User: The target is a MarR family winged helix-turn-helix transcriptional regulator from Nocardiaceae.

Target sequence: MRAWRGFIDGSQRLMGVLNRELQSAHDMSLAEYRILVMLSESPDGSVRMSDLADGVLSSRSRLTHQIRRMESEGMVERSQCVEDGRGVLAVLTNEGRRRLAEAAPTHLSGVRKYLIDLLSNQEMKAVADVFDKVDAAIGDRAIG

Starting nanobody, numbered sequentially along the chain: EVQLVESGGGLVQAGGSLRLSCVASGIDIEDNSLAWYRQPPGNERDWVATIFEDLRFYADSVKGRFTVSRDNAKNTLYLQMNSLEPEDTATYYCWDDANKIWGQGTLVTVSS

Predicted complex (target, then binder):
């Protein structure tokens, strides 16, 4: 019971502080940051909206909202997928690449400060083992 | 006082290569996010590349042709520019994000 409360409260506080630091320094949410990362890791900077939703572990409605905001800020564009004619691609712009590069130091410093640098090697292994078990138990379920 | 000084610019033919240097004083470049920007004649300053720790970020127009790097012992940021095109003609600036400081720039001219 204490472990479950520690995990729920601790993880929510961690995500909250990472999100607040990105918003304060860069006018960017953690969700937007993760979208930019996934797009930048694609060879041509584009990802199908369906694959993006799966990759960032977000609902379709939350992703659509975030992409619309990111388009209005010039970081992403949407286009029709030429190959199947039905899909929609999210495409990283040069401004999106610049914004990601600007924000990355803030995010990485926060992850180290508030999590990674606090852990021993054994604690890091335990966290990895715990979430391997959680992942296996959940399997390939949609995240909402 | 933080200072950034660029050098290595010049005239080069299309397809050529050039390496720019940015020597920093007053900061340790190992601890900072540093970037290259360029300003084509008569245009706004455009982002080119950023380096932070082992991360490198590039504008789409230069990816695969330009490489940002650093030498911490010399406190120097580099931009290796290959396969230069006339569109790369600009004054190149280094930028320190933490202190909001620009260098004075070094001119690169790419002739066709």
């Amino acid at each position: 019971m204490r472990a479950w409360r520690g995990f729920i409260d601790g993880s929510q506080r961690l995500m909250g502080v990472l999100n607040r630091e990105l918003q304060s320094a860069h006018d960017m949410s953690l969700a937007e940051y993760r979208i930019l990362v996934m797009l930048s890791e694609s060879p041509d900077g584009s990802v199908r909206m369906s694959d993006l939703a799966d990759g960032v572990l977000s609902s379709r409605s939350r992703l659509t909202h975030q992409i619309r905001r990111m388009e209005s800020e010039g970081m992403v564009e949407r286009s029709q997928c030429v190959e199947d004619g039905r899909g929609v691609l999210a495409v990283l712009t040069n401004e999106g690449r610049r914004r990601l590069a600007e924000a990355a130091p803030t995010h990485l410093s926060g992850v180290r400060k508030y999590l990674i640098d606090l852990l021993s090697n054994q604690e890091m292994k335990a966290v990895a083992d715990v979430f391997d078990k959680v992942d296996a138990a959940i399997g390939d379920r949609a995240i909402g | 006082e933080v200072q950034l000084v660029e050098s290595g610019g010049g005239l080069v033919q299309a397809g050529g290569s050039l390496r720019l240097s940015c020597v920093a004083s007053g900061i340790d470049i190992e601890d900072n996010s540093l970037a290259w920007y360029r300003q084509p004649p008569g245009n706004e300053r455009d982002w080119v590349a950023t380096i932070f720790e082992d991360l490198r970020f590039y504008a789409d127009s230069v990816k695969g042709r330009f490489t940002v790097s650093r030498d911490n012992a010399k406190n120097t940021l580099y931009l290796q520019m290959n396969s230069l095109e006339p569109e790369d003609t600009a004054t190149y600036y280094c930028w320190d994000d933490a202190n909001k400081i620009w260098g004075q720039g070094t001119l690169v001219t790419v002739s066709s």

Every structure and binding effect here comes from computation rather than experiment. What does D28N/A98K do?

Reply: This variant is predicted to bind better and becomes the reference. Neither binder position, 28 in CDR1 or 98 in CDR3, holds a steady contact with the target before or after. The pair makes the nanobody's net charge more positive, but no contact explains the gain.

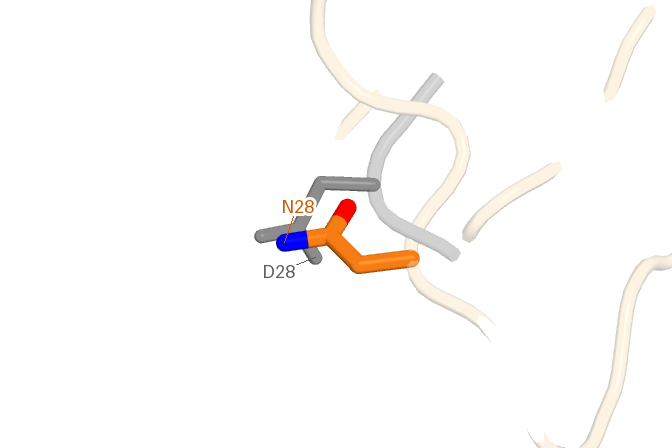
D28N, with no target residue near enough to draw; close-ups show old side chains in gray, new ones in orange and target residues in blue. Throughout, dashed lines are the polar contacts of just the one model drawn; only those that persist from model to model count as bonds in the text.

User: What about L55Q/F57L in CDR2?

Reply: The predicted effect is strongly negative, so the reference stays. Binder F57 lies against target L100, A101 and A104, while L55 grazes target L108. The variant has no reliable pose. Losing a broad ring over these nonpolar residues is a plausible cause, though the two mutations cannot be separated.

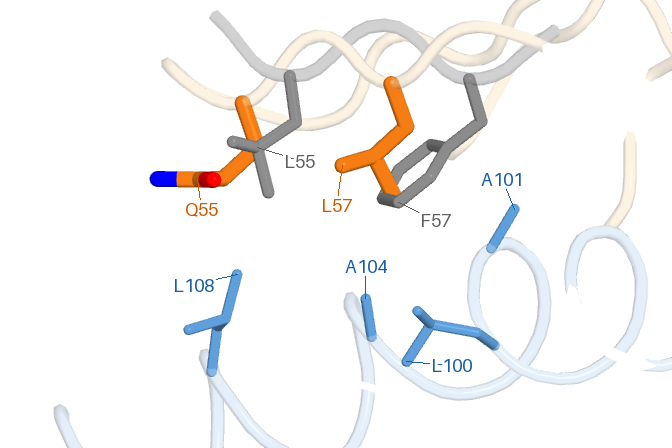
L55Q/F57L beside target L100, A101, A104 and L108.

User: And S33R/F52Y?

Reply: It is expected to be a much weaker binder and is dropped. In the reference, S33 in CDR1 and F52 in CDR2 both rest on target P105, and F52 also reaches target L108. A long charged chain or an added hydroxyl may fit poorly there, but the variant's placement is too uncertain to tell.

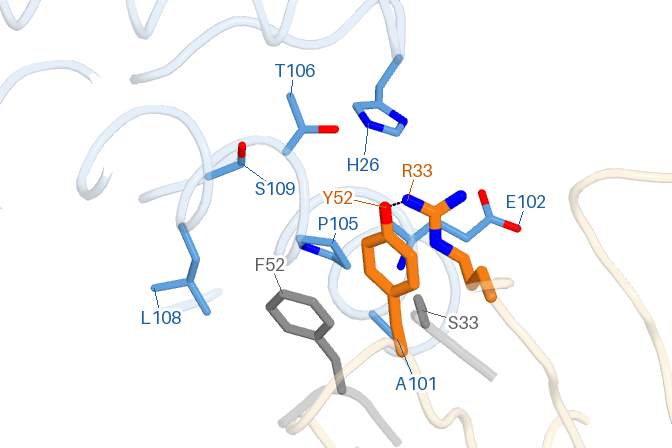
S33R/F52Y near target P105, L108 and their neighbors.

User: How does A59S/D97Q fare?

Reply: It is predicted to bind more tightly and takes over as the reference. Binder D97 in CDR3 sits near target E102, pairing two negative charges. Neutral Q97 instead packs against E102 and hydrogen-bonds to its backbone. That probably drives the gain, since binder position 59 only brushes target N94 as either alanine or serine.

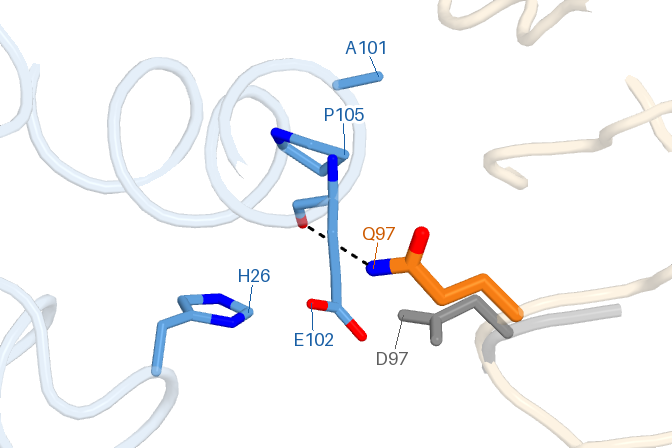
D97Q with target H26, A101, E102 and P105.

User: What happens with F52S/Q97R?

Reply: This one is predicted to bind far worse, with no dependable pose, and the reference stands. Serine is too small to replace the binder's F52 ring over target P105 and L108. Arginine might seem a natural partner for target E102, but it displaces a glutamine that already hydrogen-bonds there. Either mutation could be costly.

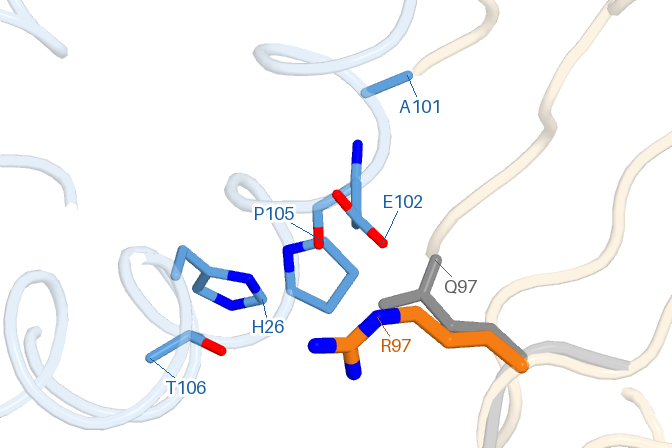
Q97R, overlaid on the reference pose, near target H26, E102 and P105.

User: What is the effect of L34M/D54E/S59Q?

Reply: The predicted effect is positive, and all three carry forward into the new reference. Binder positions 34 in CDR1 and 54 in CDR2 make no lasting target contact either way. The longer Q59 grazes target R97 as well as N94, too little to explain the gain convincingly.

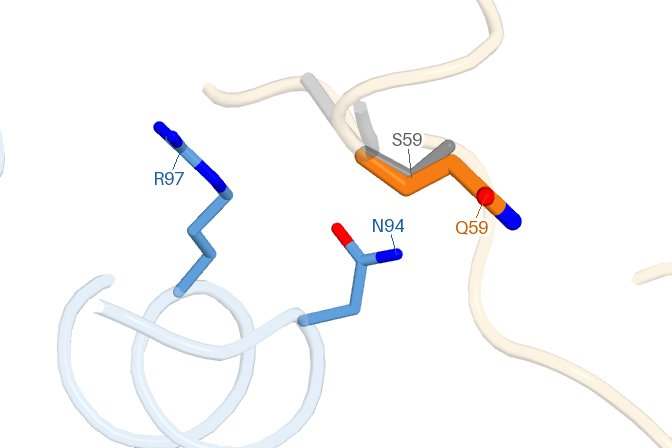
S59Q beside target N94 and R97.

User: How about L55R/F57L?

Reply: The variant is predicted to bind much more weakly and is set aside. Binder R55 packs against target L108, as leucine does. L57, however, keeps only target A101 and loses L100 and A104. Framework W47 gains contact with A101, but that apparently cannot make up for the reduced coverage.

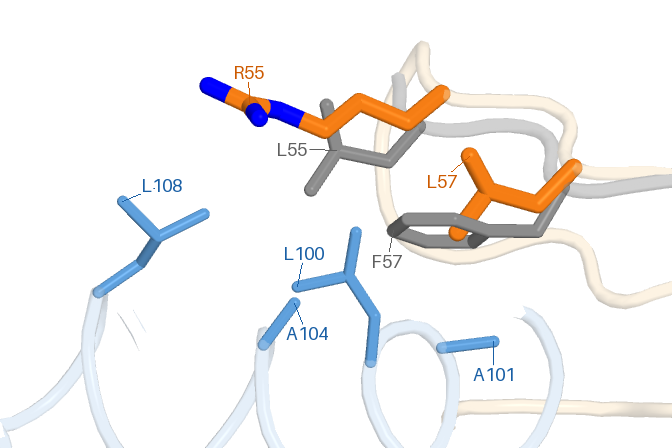
L55R/F57L with target L100, A101, A104 and L108.

User: What comes of S33A/F52Q/E53Q?

Reply: A far weaker binder is expected, so the reference is unchanged. Binder E53 in CDR2 forms a salt bridge with target R112, which uncharged Q53 merely skims. Q52 still meets target P105, but with a polar amide in place of a ring. Both changes may hurt. Position 33 remains a marginal contact, and Q59 settles closer against target N94.

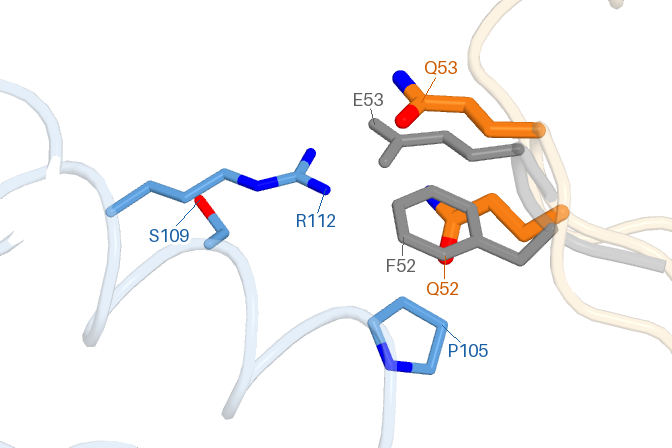
F52Q/E53Q with target P105, S109 and R112.

User: And S33Y/T50V/F57D?

Reply: The predicted effect is heavily negative, and the variant, which finds no convincing pose, is discarded. Aspartate puts a charge where binder F57 covers target L100, A101 and A104, a likely penalty. The variant also removes the hydroxyl of T50, which rests on target A101 from CDR2, and adds bulk near target P105.

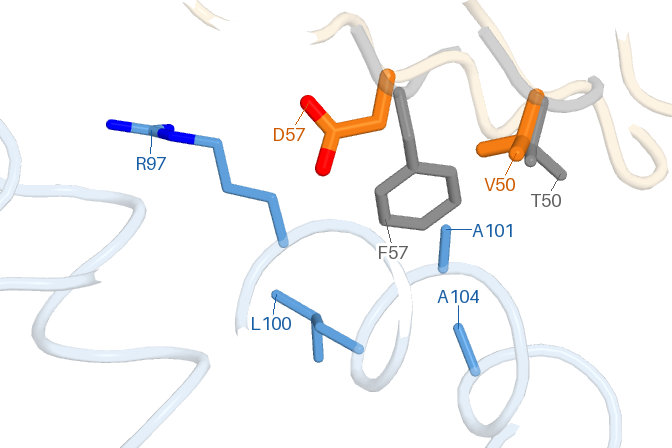
T50V/F57D, overlaid on the reference pose, near target R97, L100, A101 and A104.

User: What does F52R/Q59A do?

Reply: It is predicted to bind much worse and is not kept. Its position on the target is uncertain. Alanine at binder position 59 is present in earlier, well-placed designs, so suspicion falls on swapping the F52 ring for a charged side chain over nonpolar target P105.

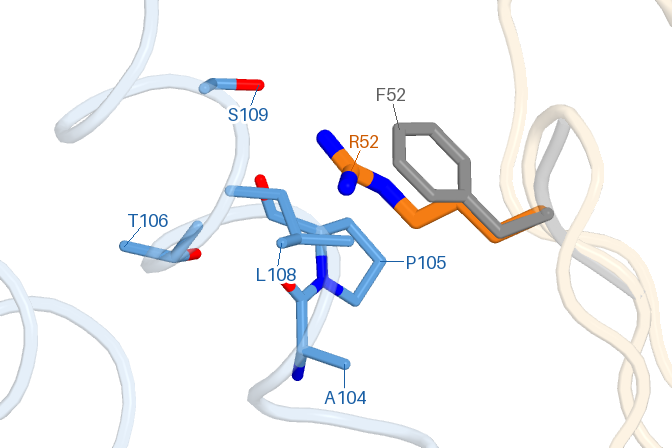
F52R, overlaid on the reference pose, near target P105, L108 and S109.

User: How does E53M/L55P/F57R compare?

Reply: It is expected to be a far weaker binder, with no trustworthy pose, so the reference holds. Methionine cannot form the salt bridge to target R112, proline constrains the CDR2 backbone near target L108, and arginine brings charge to the L100, A101 and A104 patch. Any of these could contribute.

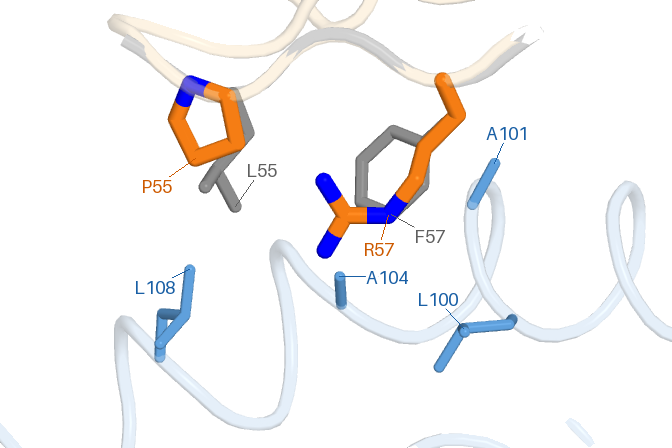
L55P/F57R, overlaid on the reference pose, near target L100, A101, A104 and L108.

User: What about L55Y/F57W?

Reply: Predicted binding is about the same, and the reference stays. Binder Y55 takes over the contact with target L108. W57 no longer packs on target L100 but still spans A101 and A104. This suggests the surface accommodates larger aromatic side chains, without an evident benefit from the pair.

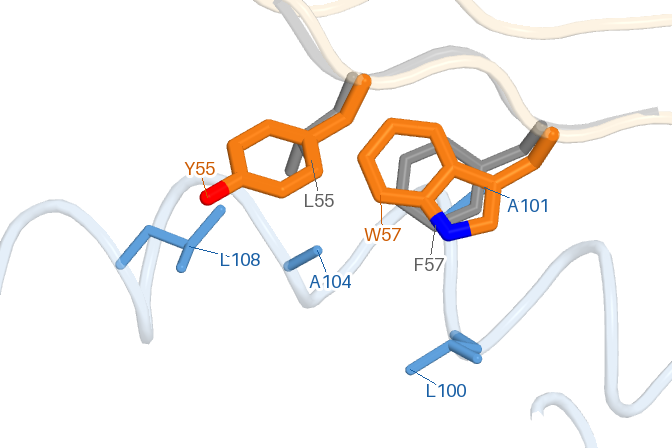
L55Y/F57W with target L100, A101, A104 and L108.

User: What happens with E53Y/Q97Y?

Reply: The predicted effect is sharply negative, and neither mutation is retained. Binder Y53 loses the salt bridge to target R112 and finds no other steady partner. Y97 leans on target E102 but lacks glutamine's backbone hydrogen bond. Losing two polar links probably outweighs the contact that binder W47 gains with target A101.

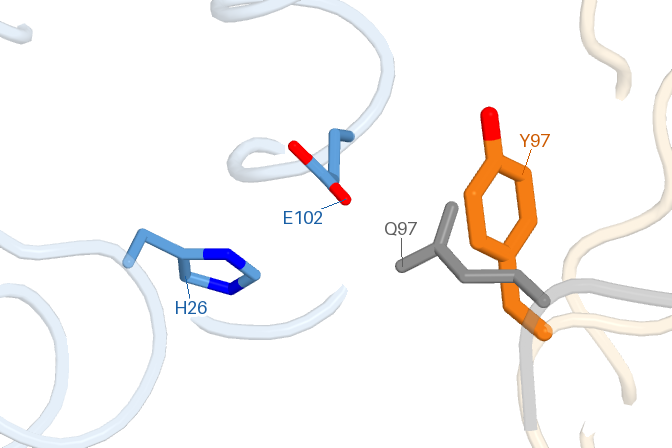
Q97Y beside target H26 and E102.

User: And T50F/E53Q/F57I?

Reply: This variant is predicted to bind far more weakly, leaving the reference in place. Binder F50 touches target A101, as threonine does, so its bulk adds no new partner. Q53 gives up the salt bridge to target R112, and I57 keeps target L100 and A101 but misses A104. Those two losses are the likelier causes.

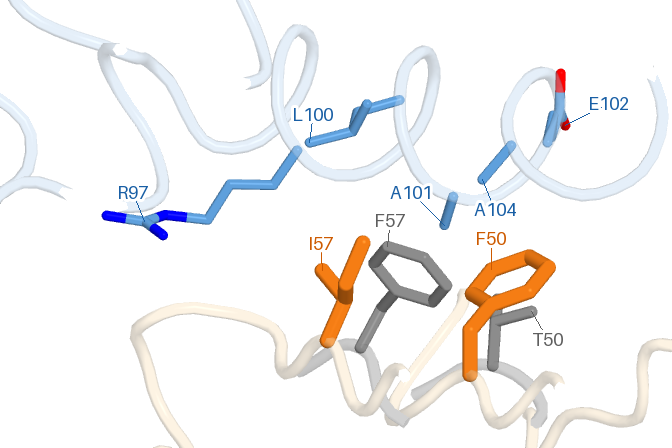
T50F/F57I near target R97, L100, A101, E102 and A104.

User: How does F57V/Q97R fare?

Reply: It is predicted to bind much worse and is passed over. Binder R97 keeps the hydrogen bond to the backbone of target E102 and adds one to target H26, though it no longer packs against E102 and forms no salt bridge. Small V57 reaches only target A101. The extra hydrogen bond seemingly cannot offset the lost packing.

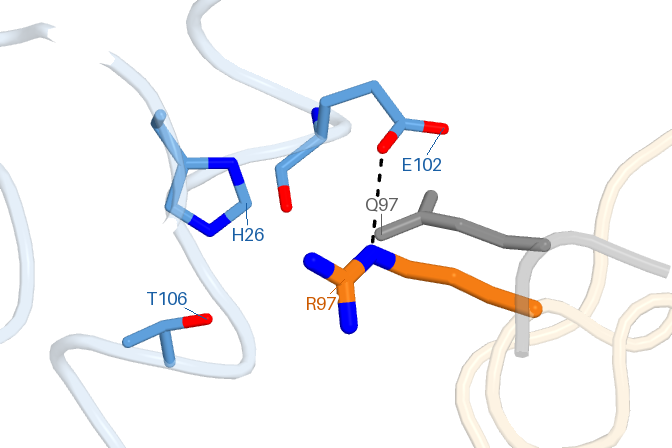
Q97R with target H26, E102 and T106.

User: What is the effect of F57M/Q97M?

Reply: A much weaker binder is expected, so the reference remains. Binder M57 covers target L100 and A101 but not A104, and L55 loses its packing on target L108, although W47 picks up A101. M97 touches target E102 but cannot donate the side-chain hydrogen bond. Methionine appears to replace neither ring nor amide fully.

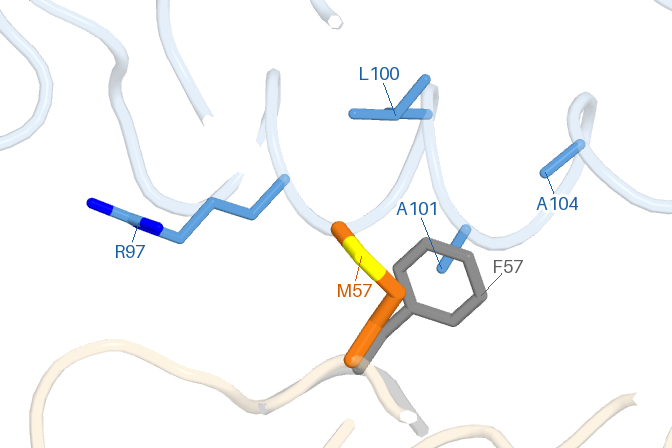
F57M near target R97, L100, A101 and A104.

User: What about T50W/Q97Y?

Reply: The predicted effect is strongly negative, no pose is reliable, and the variant is dropped. Tryptophan may be too bulky where binder T50 meets target A101, and tyrosine replaces the glutamine that hydrogen-bonds to target E102. How much each contributes is unresolved.

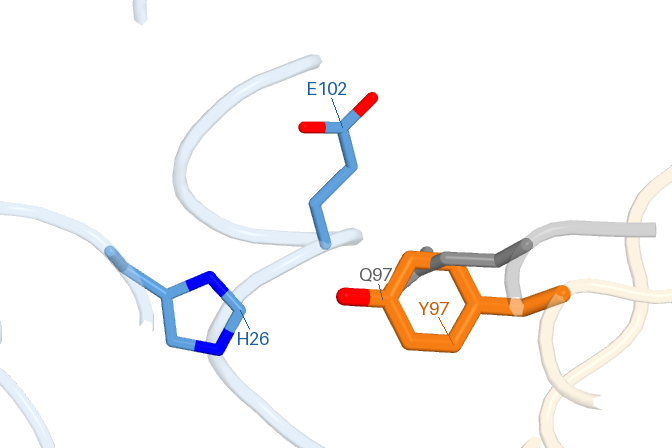
Q97Y near target H26 and E102.

User: Which design is best overall?

Reply: The reference carrying D28N/L34M/D54E/A59Q/D97Q/A98K. It is predicted to bind far better than the starting nanobody, with a confidently modelled interface.

Its sequence: EVQLVESGGGLVQAGGSLRLSCVASGINIEDNSMAWYRQPPGNERDWVATIFEELRFYQDSVKGRFTVSRDNAKNTLYLQMNSLEPEDTATYYCWDQKNKIWGQGTLVTVSS

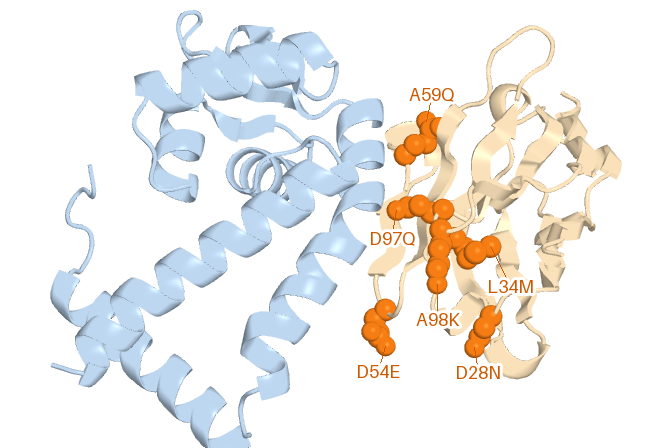
The final complex, with the target pale blue, the binder pale orange and side chains that differ from the start as orange spheres.

User: What does this target want from a binder?

Reply: The predictions favor nonpolar packing along the target's helical surface, supported by specific polar contacts. Every variant combines mutations, so preferences at single positions are inferences.

At binder position 57, they favor an aromatic ring spanning target A101 and A104: phenylalanine, or tryptophan when paired with Y55. They also favor F52 on target P105, leucine or tyrosine at 55 on target L108, and compact T50 on target A101.

Among polar contacts, the predictions favor acidic E53 opposite target R112, and neutral Q97 hydrogen-bonding to the backbone of target E102. The framework contributes too, though no variant tests it: W47 packs against target R97 and R98, while D60 forms a salt bridge with target R97 and a backbone hydrogen bond to target N94.

The changes to avoid, going by the predictions, are a nonaromatic residue at 57, replacing F52 even with tyrosine, removing the charge at 53, adding bulk at 50, and placing an acid beside target E102.